Designing an antibody Fv against RuvC from Nitrospirota

The starting design is an antibody Fv that sits with both chains against its target, the crossover junction endodeoxyribonuclease RuvC from Nitrospirota. None of these binders has been made or assayed; all structures and outcomes are computed.

Target sequence: MRILGIDPGSIKCGYGLIEATTPNPSLFYLSSGRIILSARKPLHIRLQELYTSLIDVISEYKPDEIVIEKIFFAKSVRVALSLGHTRGVVLLAASLTGIPIYEYSALEVKKAVVGYGRADKNQVQKLVKEILNIKHLLSSDSADAIALAICHANTKQIQHPSPIYRFTKQI

Starting design: VH: EVQLQQSGPELVQPGASVKISCKTSGYEVPILVSHWVKQSHGKSLEWIGGINRIVGRTSYKQSFKDKATLTVDKSSSTAYMELNSLTSEDSAVYYCATIGLVYWGQGTLVTVSA VL: DILLTQSPAILSVSPGERVSFSCRASQSVDDDLHWFQQRINGSPRLLIEYTSRSVSGIPSRFSGSGSGTDFTLTINSVESEDIADYYCQQDSYGSITFGSGTKLEIK

Folding the sequences together gives this model.
């Protein structure tokens, strides 16, 4: 089972890919990275590049499930719209590839990784590296994306996780 | 389905120690955080602490820091809680729980008799 | 630590009645408040998570509401199998806290 976590941002989009194996349960780090949305280009071109990069990641690693952070209220309209644009591209990519998509709040991710909802972001990122035995440097965006994937892997063991967007069931 | 099997009841003398086990089975993904909870007879539930089963990092409620020690054996998928210097106030049912507090063990009765 | 105060300590109702359990937090836990059932000689069972989110396998007669500091668990038509102790629980602030509990009795 391959799980792709995505942390969409206004200028960067972090991703993290893990594998959960059965019948010998283990979590493996597969890949992570950032997709940079060049401010020198028009918005519609930046979004096209984000989509193309996401499709390339999906084609290379063939995730079974995609996970994103649950939307929350931004402080400004400009920030909210920017996050909405990048989030919309992620949703489109998941829909067109037929991959089920799930979402979790920051509190849910922190509880799964640390054990309580108001954990320090640095605690989450440190534990992500320790849980997956990652020896190299991670960006904060990538670490957050990996944390989403870990949270989903752990939470889906509860018998009935509710996907927000299932291609076949929402129509 | 995830199941937690705890060790059986313990009858112990004051001042002794006891070590309770919690074996996890039926998981498809490694268990991350497990919690331990105390329930004295006729009373509410009290969180003791938690352990990350992968890295062994622990957290404790302050009142249990000198009473309980949480450990994990990764090879057997078993978490342990050791209670030291037992008194009659430590007589209770002790639970382990995981995936937050979704899956619970059956409980382990500890009786400290004079 | 966050203190969770449940009231009343005992609820005594007839089958088919609607019943509500109250939980008050000493400071805001946003929606990070959960409800558990514990039958005699049983382990705790999660009923409602995150204030109002349904849990799979739990009868639809159970529902939750509230926010911040004041929370309610409701059984819209009590059944005899609902005889149990009920606890609220929070896990927001670096420790886990349970409420004092409310015992449900059937007349």
């Amino acid at each position: 089972m391959r799980i792709l976590g995505i942390d969409p941002g206004s200028i960067k989009c972090g991703y993290g890919l893990i594998e959960a194996t059965t019948p010998n349960p283990s979590l493996f780090y597969l890949s992570s990275g950032r997709i940079i949305l060049s401010a020198r280009k028009p918005l519609h071109i930046r979004l096209q590049e984000l989509y193309t990069s996401l499709i390339d990641v999906i084609s290379e690693y063939k995730p079974d499930e995609i996970v994103i952070e649950k939307i929350f209220f931004a402080k400004s309209v400009r920030v909210a719209l920017s996050l909405g644009h990048t989030r919309g591209v992620v949703l489109l990519a998941a829909s067109l590839t037929g991959i089920p998509i799930y979402e979790y709040s920051a509190l849910e991710v922190k509880k799964a990784v640390v054990g309580y909802g108001r954990a320090d972001k640095n605690q989450v990122q440190k534990l992500v590296k320790e849980i997956l035995n990652i020896k190299h440097l991670l960006s904060s965006d990538s670490a957050d994306a990996i944390a989403l994937a870990i949270c989903h892997a752990n939470t889906k063991q509860i018998q009935h996780p509710s996907p927000i967007y299932r291609f076949t069931k929402q129509i | 389905e995830v199941q937690l099997q705890q060790s059986g009841p313990e009858l112990v003398q004051p001042g002794a120690s006891v070590k309770i086990s919690c074996k996890t089975s039926g998981y498809e993904v490694p268990i991350l955080v497990s919690h331990w909870v105390k329930q004295s007879h006729g009373k509410s539930l009290e969180w003791i602490g938690g352990i990350n089963r992968i890295v062994g990092r622990t957290s404790y409620k302050q009142s249990f820091k000198d009473k309980a020690t949480l450990t994990v054996d990764k090879s057997s998928s078993t978490a342990y809680m050791e209670l030291n210097s037992l008194t009659s106030e430590d007589s209770a049912v002790y639970y382990c729980a995981t995936i937050g507090l979704v899956y619970w063990g059956q409980g382990t009765l500890v009786t400290v008799s004079a | 630590d966050i203190l969770l105060t449940q009231s009343p300590a005992i609820l005594s109702v007839s089958p088919g009645e609607r019943v509500s359990f109250s939980c008050r937090a000493s400071q805001s836990v946003d929606d990070d408040l959960h409800w558990f059932q514990q039958r005699i000689n049983g382990s705790p069972r999660l009923l409602i998570e995150y204030t109002s989110r349904s849990v799979s396998g739990i009868p639809s007669r159970f529902s939750g509401s509230g926010s911040g500091t004041d929370f309610t668990l409701t059984i819209n038509s009590v059944e005899s199998e609902d005889i149990a102790d009920y606890y609220c629980q929070q896990d927001s602030y670096g420790s886990i806290t349970f409420g004092s509990g409310t015992k449900l009795e059937i007349k």

Numbering is sequential along each chain and follows no antibody scheme. The first heavy-chain loop, CDR-H1, lies against target Pro25 to Leu27 and the helix bearing Asn154 and Gln157. CDR-H2 meets target Glu130 and Ile131, while CDR-H3 covers Gln157 and Ile158. The light chain faces a more charged surface, forming salt bridges with target Glu108, Lys111 and Arg118. Each candidate is built on and compared with the best design so far, called the template.

The first candidate is heavy-chain Y103D/light-chain S56A. Heavy-chain Tyr103 hydrogen-bonds to the backbone of target Gln157 and rests on Ile158, whereas light-chain Ser56 has no lasting contact with RuvC. The pair is predicted to be tolerated, without benefit, so the template stays. The aspartate only grazes target Ile158, and the alanine remains disengaged. New CDR-H1 contacts, including a backbone hydrogen bond from heavy-chain Pro30 to target Asn154, may offset the missing ring.

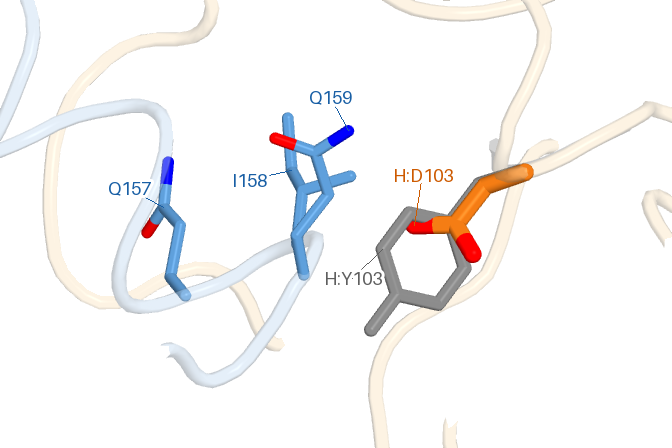
Heavy-chain Y103D, with the old side chain in gray, the new one in orange, and target Gln157, Ile158 and Gln159 in blue. These views use one predicted model apiece and draw its polar contacts as dashes; a bond that most other predictions lack is treated as absent in the text.

Light-chain H34Y/R53Y alters two polar positions: His34 hydrogen-bonds to target Lys111, and Arg53 forms a salt bridge with target Glu108 while lying near the like-charged Lys70. Predicted affinity falls sharply, and the candidate cannot be placed reliably on the target. Losing those polar partners or crowding the site with rings could be responsible, but the effects of the two replacements cannot be separated.

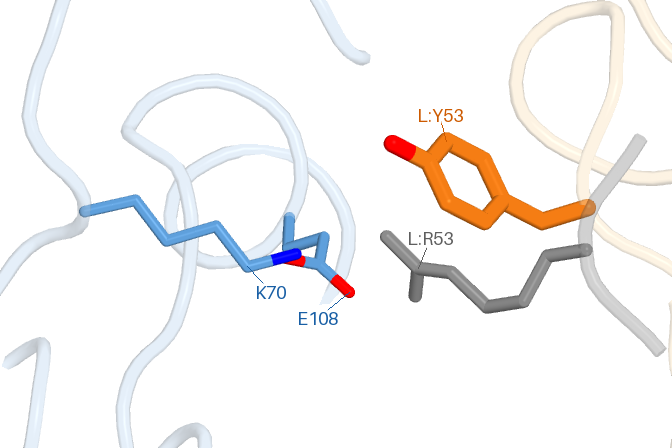
Light-chain R53Y beside target Lys70 and Glu108.

Heavy-chain P30W replaces a proline that nestles against target Pro25, Ser26 and Leu27. This candidate is expected to be a much weaker binder. No dependable binding geometry emerges, so the reason is conjectural: proline is compact and restrains its loop, and tryptophan may both loosen the backbone and overfill the space.

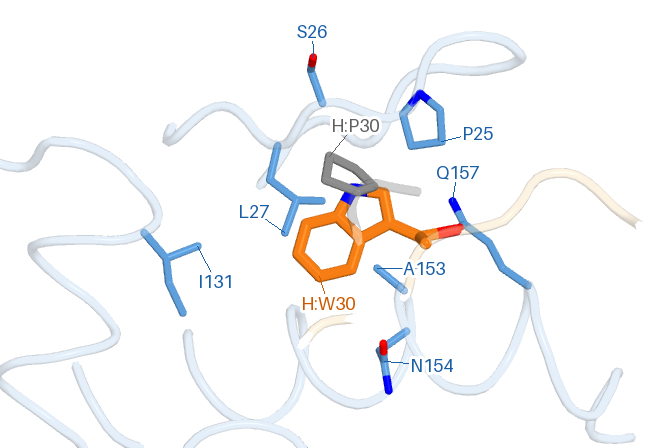
Heavy-chain P30W among target residues including Pro25, Ser26, Leu27 and Gln157.

Light-chain G94F adds a ring in CDR-L3, where glycine only brushes target Tyr116. The replacement is computed to be neutral and is not kept. The phenylalanine does lie against Tyr116, and light-chain Asp30 gains contact with target Leu107, so added contact alone need not improve a design.

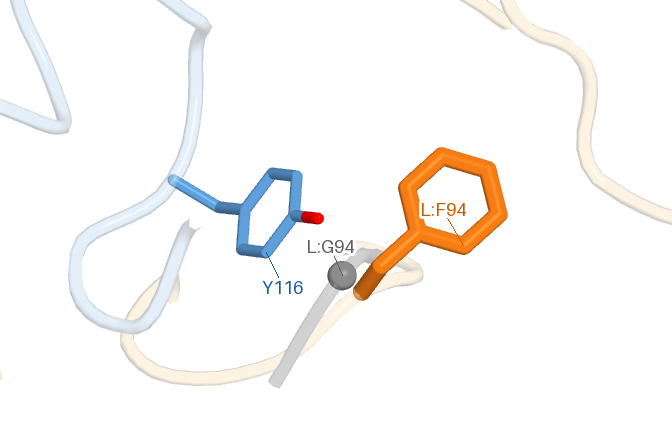
Light-chain G94F next to target Tyr116.

In CDR-L2, light-chain Y50N exchanges a tyrosine that lies across target Glu108 and Lys111 and hydrogen-bonds to the lysine. The candidate is far inferior by the score, and its position on RuvC is uncertain. Asparagine can still form hydrogen bonds, but it probably lacks the reach and broad face needed to support these long side chains.

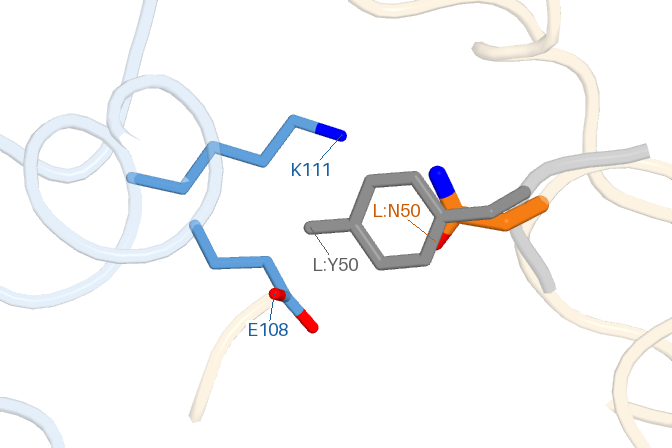
Light-chain Y50N with target Glu108 and Lys111.

Heavy-chain L32R/I54L changes two residues that lean on target Ile131, with Leu32 also touching target Asn154. The combination is predicted to be severely damaging and yields no trustworthy arrangement of the complex. Placing a charge against a largely nonpolar patch is a plausible cause, although the altered branching at position 54 may also matter.

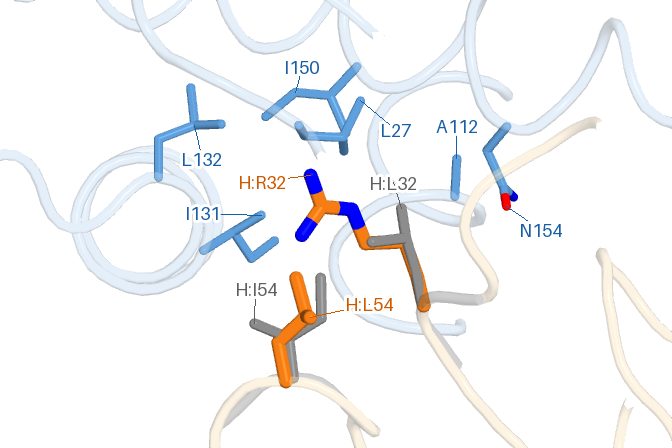
Heavy-chain L32R/I54L laid onto the template's pose, near target residues including Ile131, Ile150 and Asn154.

Heavy-chain Y103G removes the entire side chain that touches target Gln157 and Ile158. Predicted affinity holds about level, and the template is unchanged. The glycine makes no persistent contact, but heavy-chain Pro30 and Leu32 gain backbone hydrogen bonds to target Asn154, and the leucine reaches target Ile150. Together with the aspartate result, this suggests that the tyrosine is dispensable, perhaps because CDR-H1 compensates.

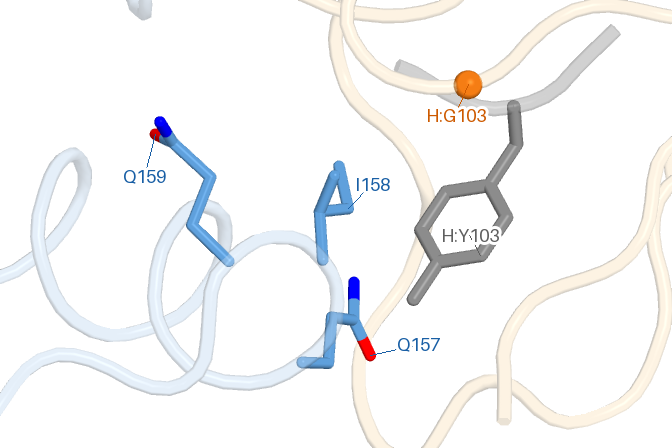
Heavy-chain Y103G alongside target Gln157, Ile158 and Gln159.

Heavy-chain Y27S shortens another tyrosine, this one resting on target Pro25. The replacement is computed to be strongly unfavorable, leaving no reliable picture of the new contacts. Aromatic rings stack well against proline, and serine is probably too small to stand in. The ring may also help shape CDR-H1.

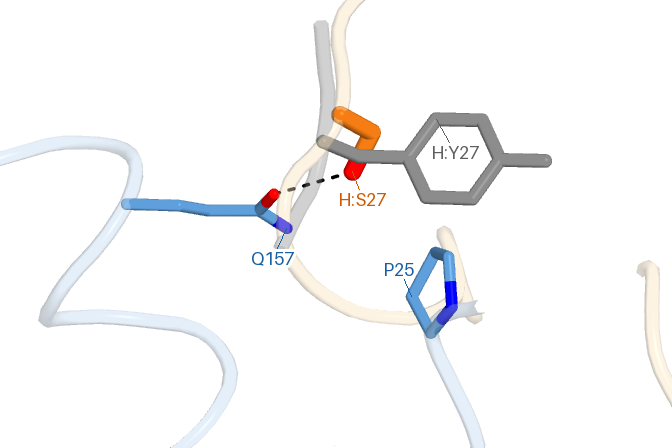
Heavy-chain Y27S near target Pro25 and Gln157.

Light-chain Y50W returns to the tyrosine that covers target Glu108 and Lys111. Tryptophan is predicted to be tolerated, with no advantage, so tyrosine stays. The larger ring covers both residues and extends to target Leu107, but makes no hydrogen bond to Lys111. Read alongside Y50N, this suggests that the aromatic face matters more than the hydroxyl.

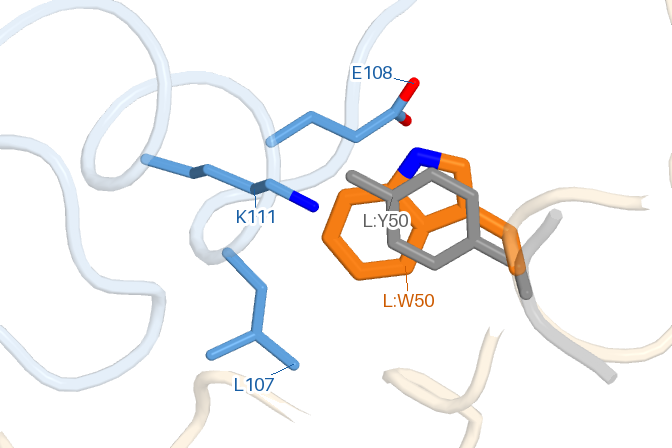
Light-chain Y50W with target Leu107, Glu108 and Lys111.

Next comes heavy-chain E28T/light-chain D31K. Heavy-chain Glu28 hydrogen-bonds through its backbone to target Gln157, and light-chain Asp31 has no regular target partner. This candidate is expected to be a stronger binder and becomes the template. Threonine keeps the backbone bond, and lysine finds no stable contact. Elsewhere, heavy-chain Asn52 bonds to the backbone of target Val113 and heavy-chain Arg57 meets target Leu127, while the light chain loses some of its hold on target Arg118. These contacts do not clearly explain the gain, and neither replacement can be credited alone.

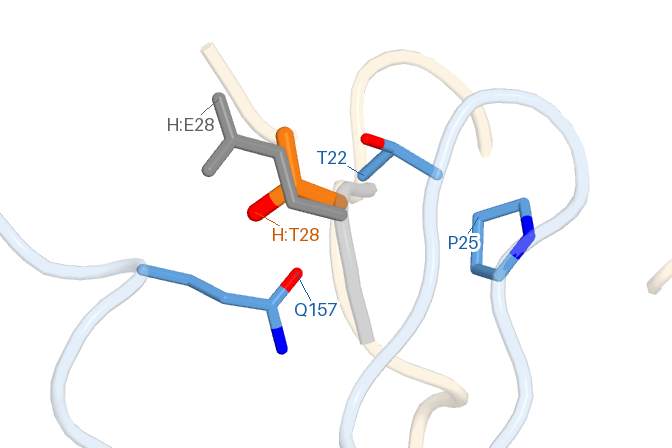
Heavy-chain E28T beside target Thr22, Pro25 and Gln157.

Heavy-chain V33L lengthens a side chain that sits against target Gly115. Predicted affinity rises, and the leucine is carried forward. It lightly touches target Lys111, Ala112, Val114 and Gly115. Light-chain Asp30 recovers its salt bridge to target Arg118, and light-chain Ser92 and Tyr93 gain hydrogen bonds to the same arginine, while the recent heavy-chain contacts with Val113 and Leu127 fade. The benefit may therefore be indirect, arising from a shift in how the Fv sits.

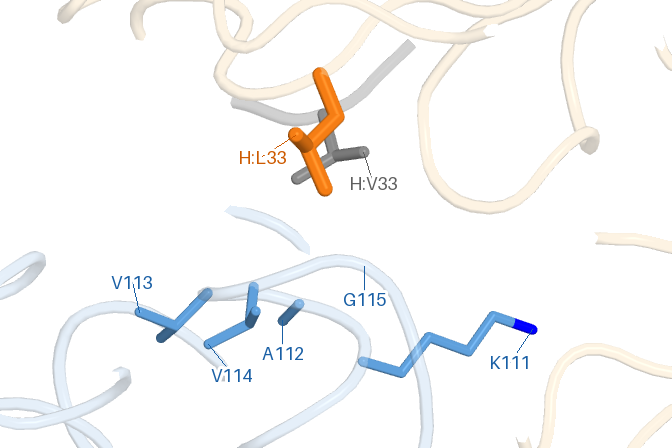
Heavy-chain V33L and the target stretch from Lys111 to Gly115.

Light-chain G94E revisits the glycine at the edge of target Tyr116. The replacement is predicted to be advantageous and joins the template. Glutamate lies against Tyr116, and the backbone of light-chain Ser28 gains a hydrogen bond to target Arg118, although heavy-chain Tyr103 loses its bond to target Gln157. Phenylalanine also reached Tyr116, on an earlier template and without benefit, so packing alone is an unlikely explanation. Negative charge may suit the neighborhood of Arg118, though the glutamate forms no salt bridge in the model.

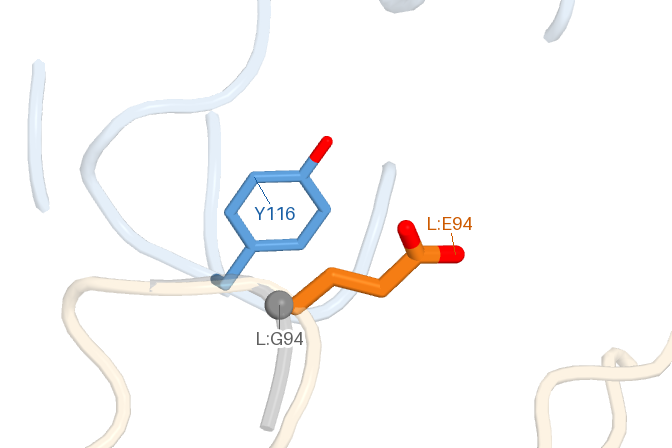
Light-chain G94E next to target Tyr116.

In CDR-H3, heavy-chain I99F enlarges a residue that contacts target Gln157. The candidate is about equal by the score, so isoleucine remains. The ring spreads over target Asn154, Gln157 and Ile158, and other contacts form nearby, but heavy-chain Val29 comes away from target Leu27. The gains and the loss may cancel.

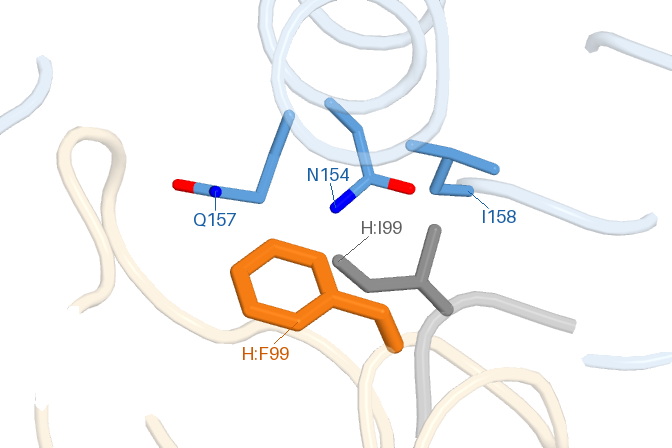
Heavy-chain I99F with target Asn154, Gln157 and Ile158.

Heavy-chain N52H replaces an asparagine that now only skims target Val113, Leu127 and Ile131. Predicted affinity is essentially unchanged, and the template stands. Histidine hydrogen-bonds to the Val113 backbone and presses against the other two residues. The contacts do not explain why this closer fit brings no gain.

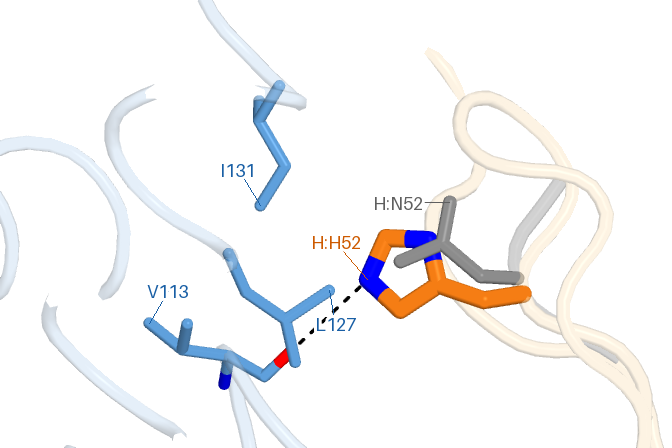
Heavy-chain N52H among target Val113, Leu127 and Ile131.

Heavy-chain Y27Q/L32F changes the tyrosine on target Pro25 and the leucine on target Asn154. The pair is computed to be unfavorable and is set aside. Glutamine makes only glancing contact with target Pro25 and Gln157, while phenylalanine fits against target Ile131, Ile150 and Asn154. Given Y27S, loss of the ring at position 27 is the likelier cause, but the effect of L32F alone is unknown.

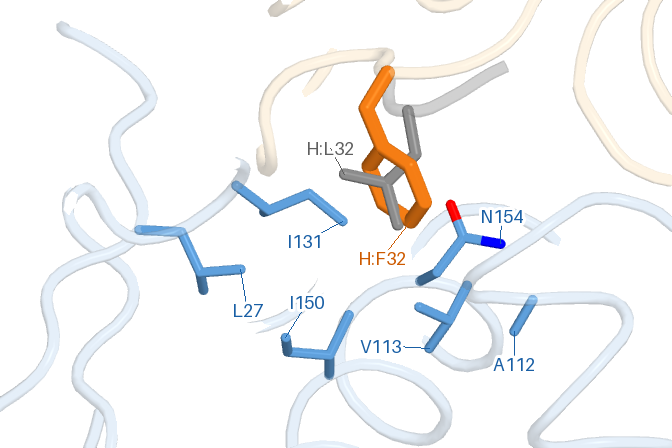
Heavy-chain L32F with target residues including Ile131, Ile150 and Asn154.

Heavy-chain G100N adds a side chain where glycine scarcely reaches target Lys111. It is predicted to be tolerated but no better, and is not adopted. Asparagine settles against Lys111, and heavy-chain Tyr103 regains its bond to the backbone of target Gln157. There appears to be room here, with little reward for filling it this way.

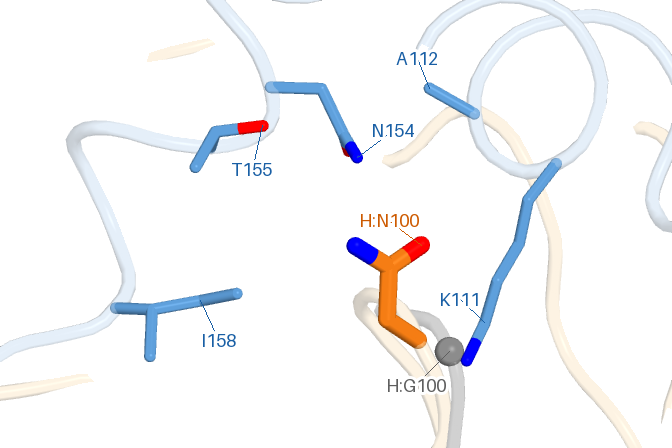
Heavy-chain G100N near target residues including Lys111, Ala112 and Asn154.

The best design overall carries heavy-chain E28T/V33L and light-chain D31K/G94E. It is expected to be a much stronger binder than the starting design, and its interface is modelled with confidence.

Final design: VH: EVQLQQSGPELVQPGASVKISCKTSGYTVPILLSHWVKQSHGKSLEWIGGINRIVGRTSYKQSFKDKATLTVDKSSSTAYMELNSLTSEDSAVYYCATIGLVYWGQGTLVTVSA VL: DILLTQSPAILSVSPGERVSFSCRASQSVDKDLHWFQQRINGSPRLLIEYTSRSVSGIPSRFSGSGSGTDFTLTINSVESEDIADYYCQQDSYESITFGSGTKLEIK

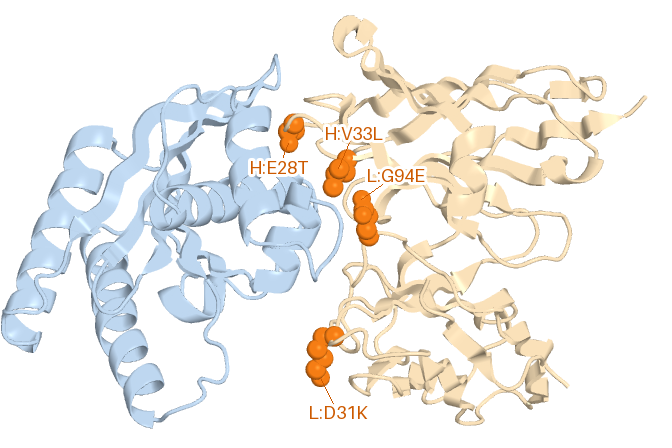
The whole final complex, with the target in pale blue, the binder in pale orange, and side chains that differ from the start as orange spheres.

On the heavy-chain side, the predictions favor a closely fitted CDR-H1: an aromatic ring at position 27 on target Pro25, proline at 30 against target Pro25 to Leu27, and backbone hydrogen bonds from positions 28 and 29 to target Gln157. They prefer leucine to valine at 33 and are consistent with keeping 32 and 54 nonpolar. Heavy-chain Thr28 and light-chain Lys31 are supported only as a pair. Heavy-chain Tyr103 appears expendable, and the larger side chains tried at heavy-chain 52, 99 and 100 add nothing clear.

On the light-chain side, the predictions favor an aromatic residue at 50 over target Glu108 and glutamate at 94 beside target Tyr116. The best design also retains a polar network, with light-chain His34 and Asp91 on target Lys111, light-chain Arg53 on target Glu108, and light-chain Asp30, Ser92 and Tyr93 on target Arg118. The predictions argue against small polar residues at heavy-chain 27 or light-chain 50 and against tryptophan at heavy-chain 30. On the less direct evidence of paired replacements, they also discourage a positive charge at heavy-chain 32 and tyrosines in place of light-chain His34 and Arg53.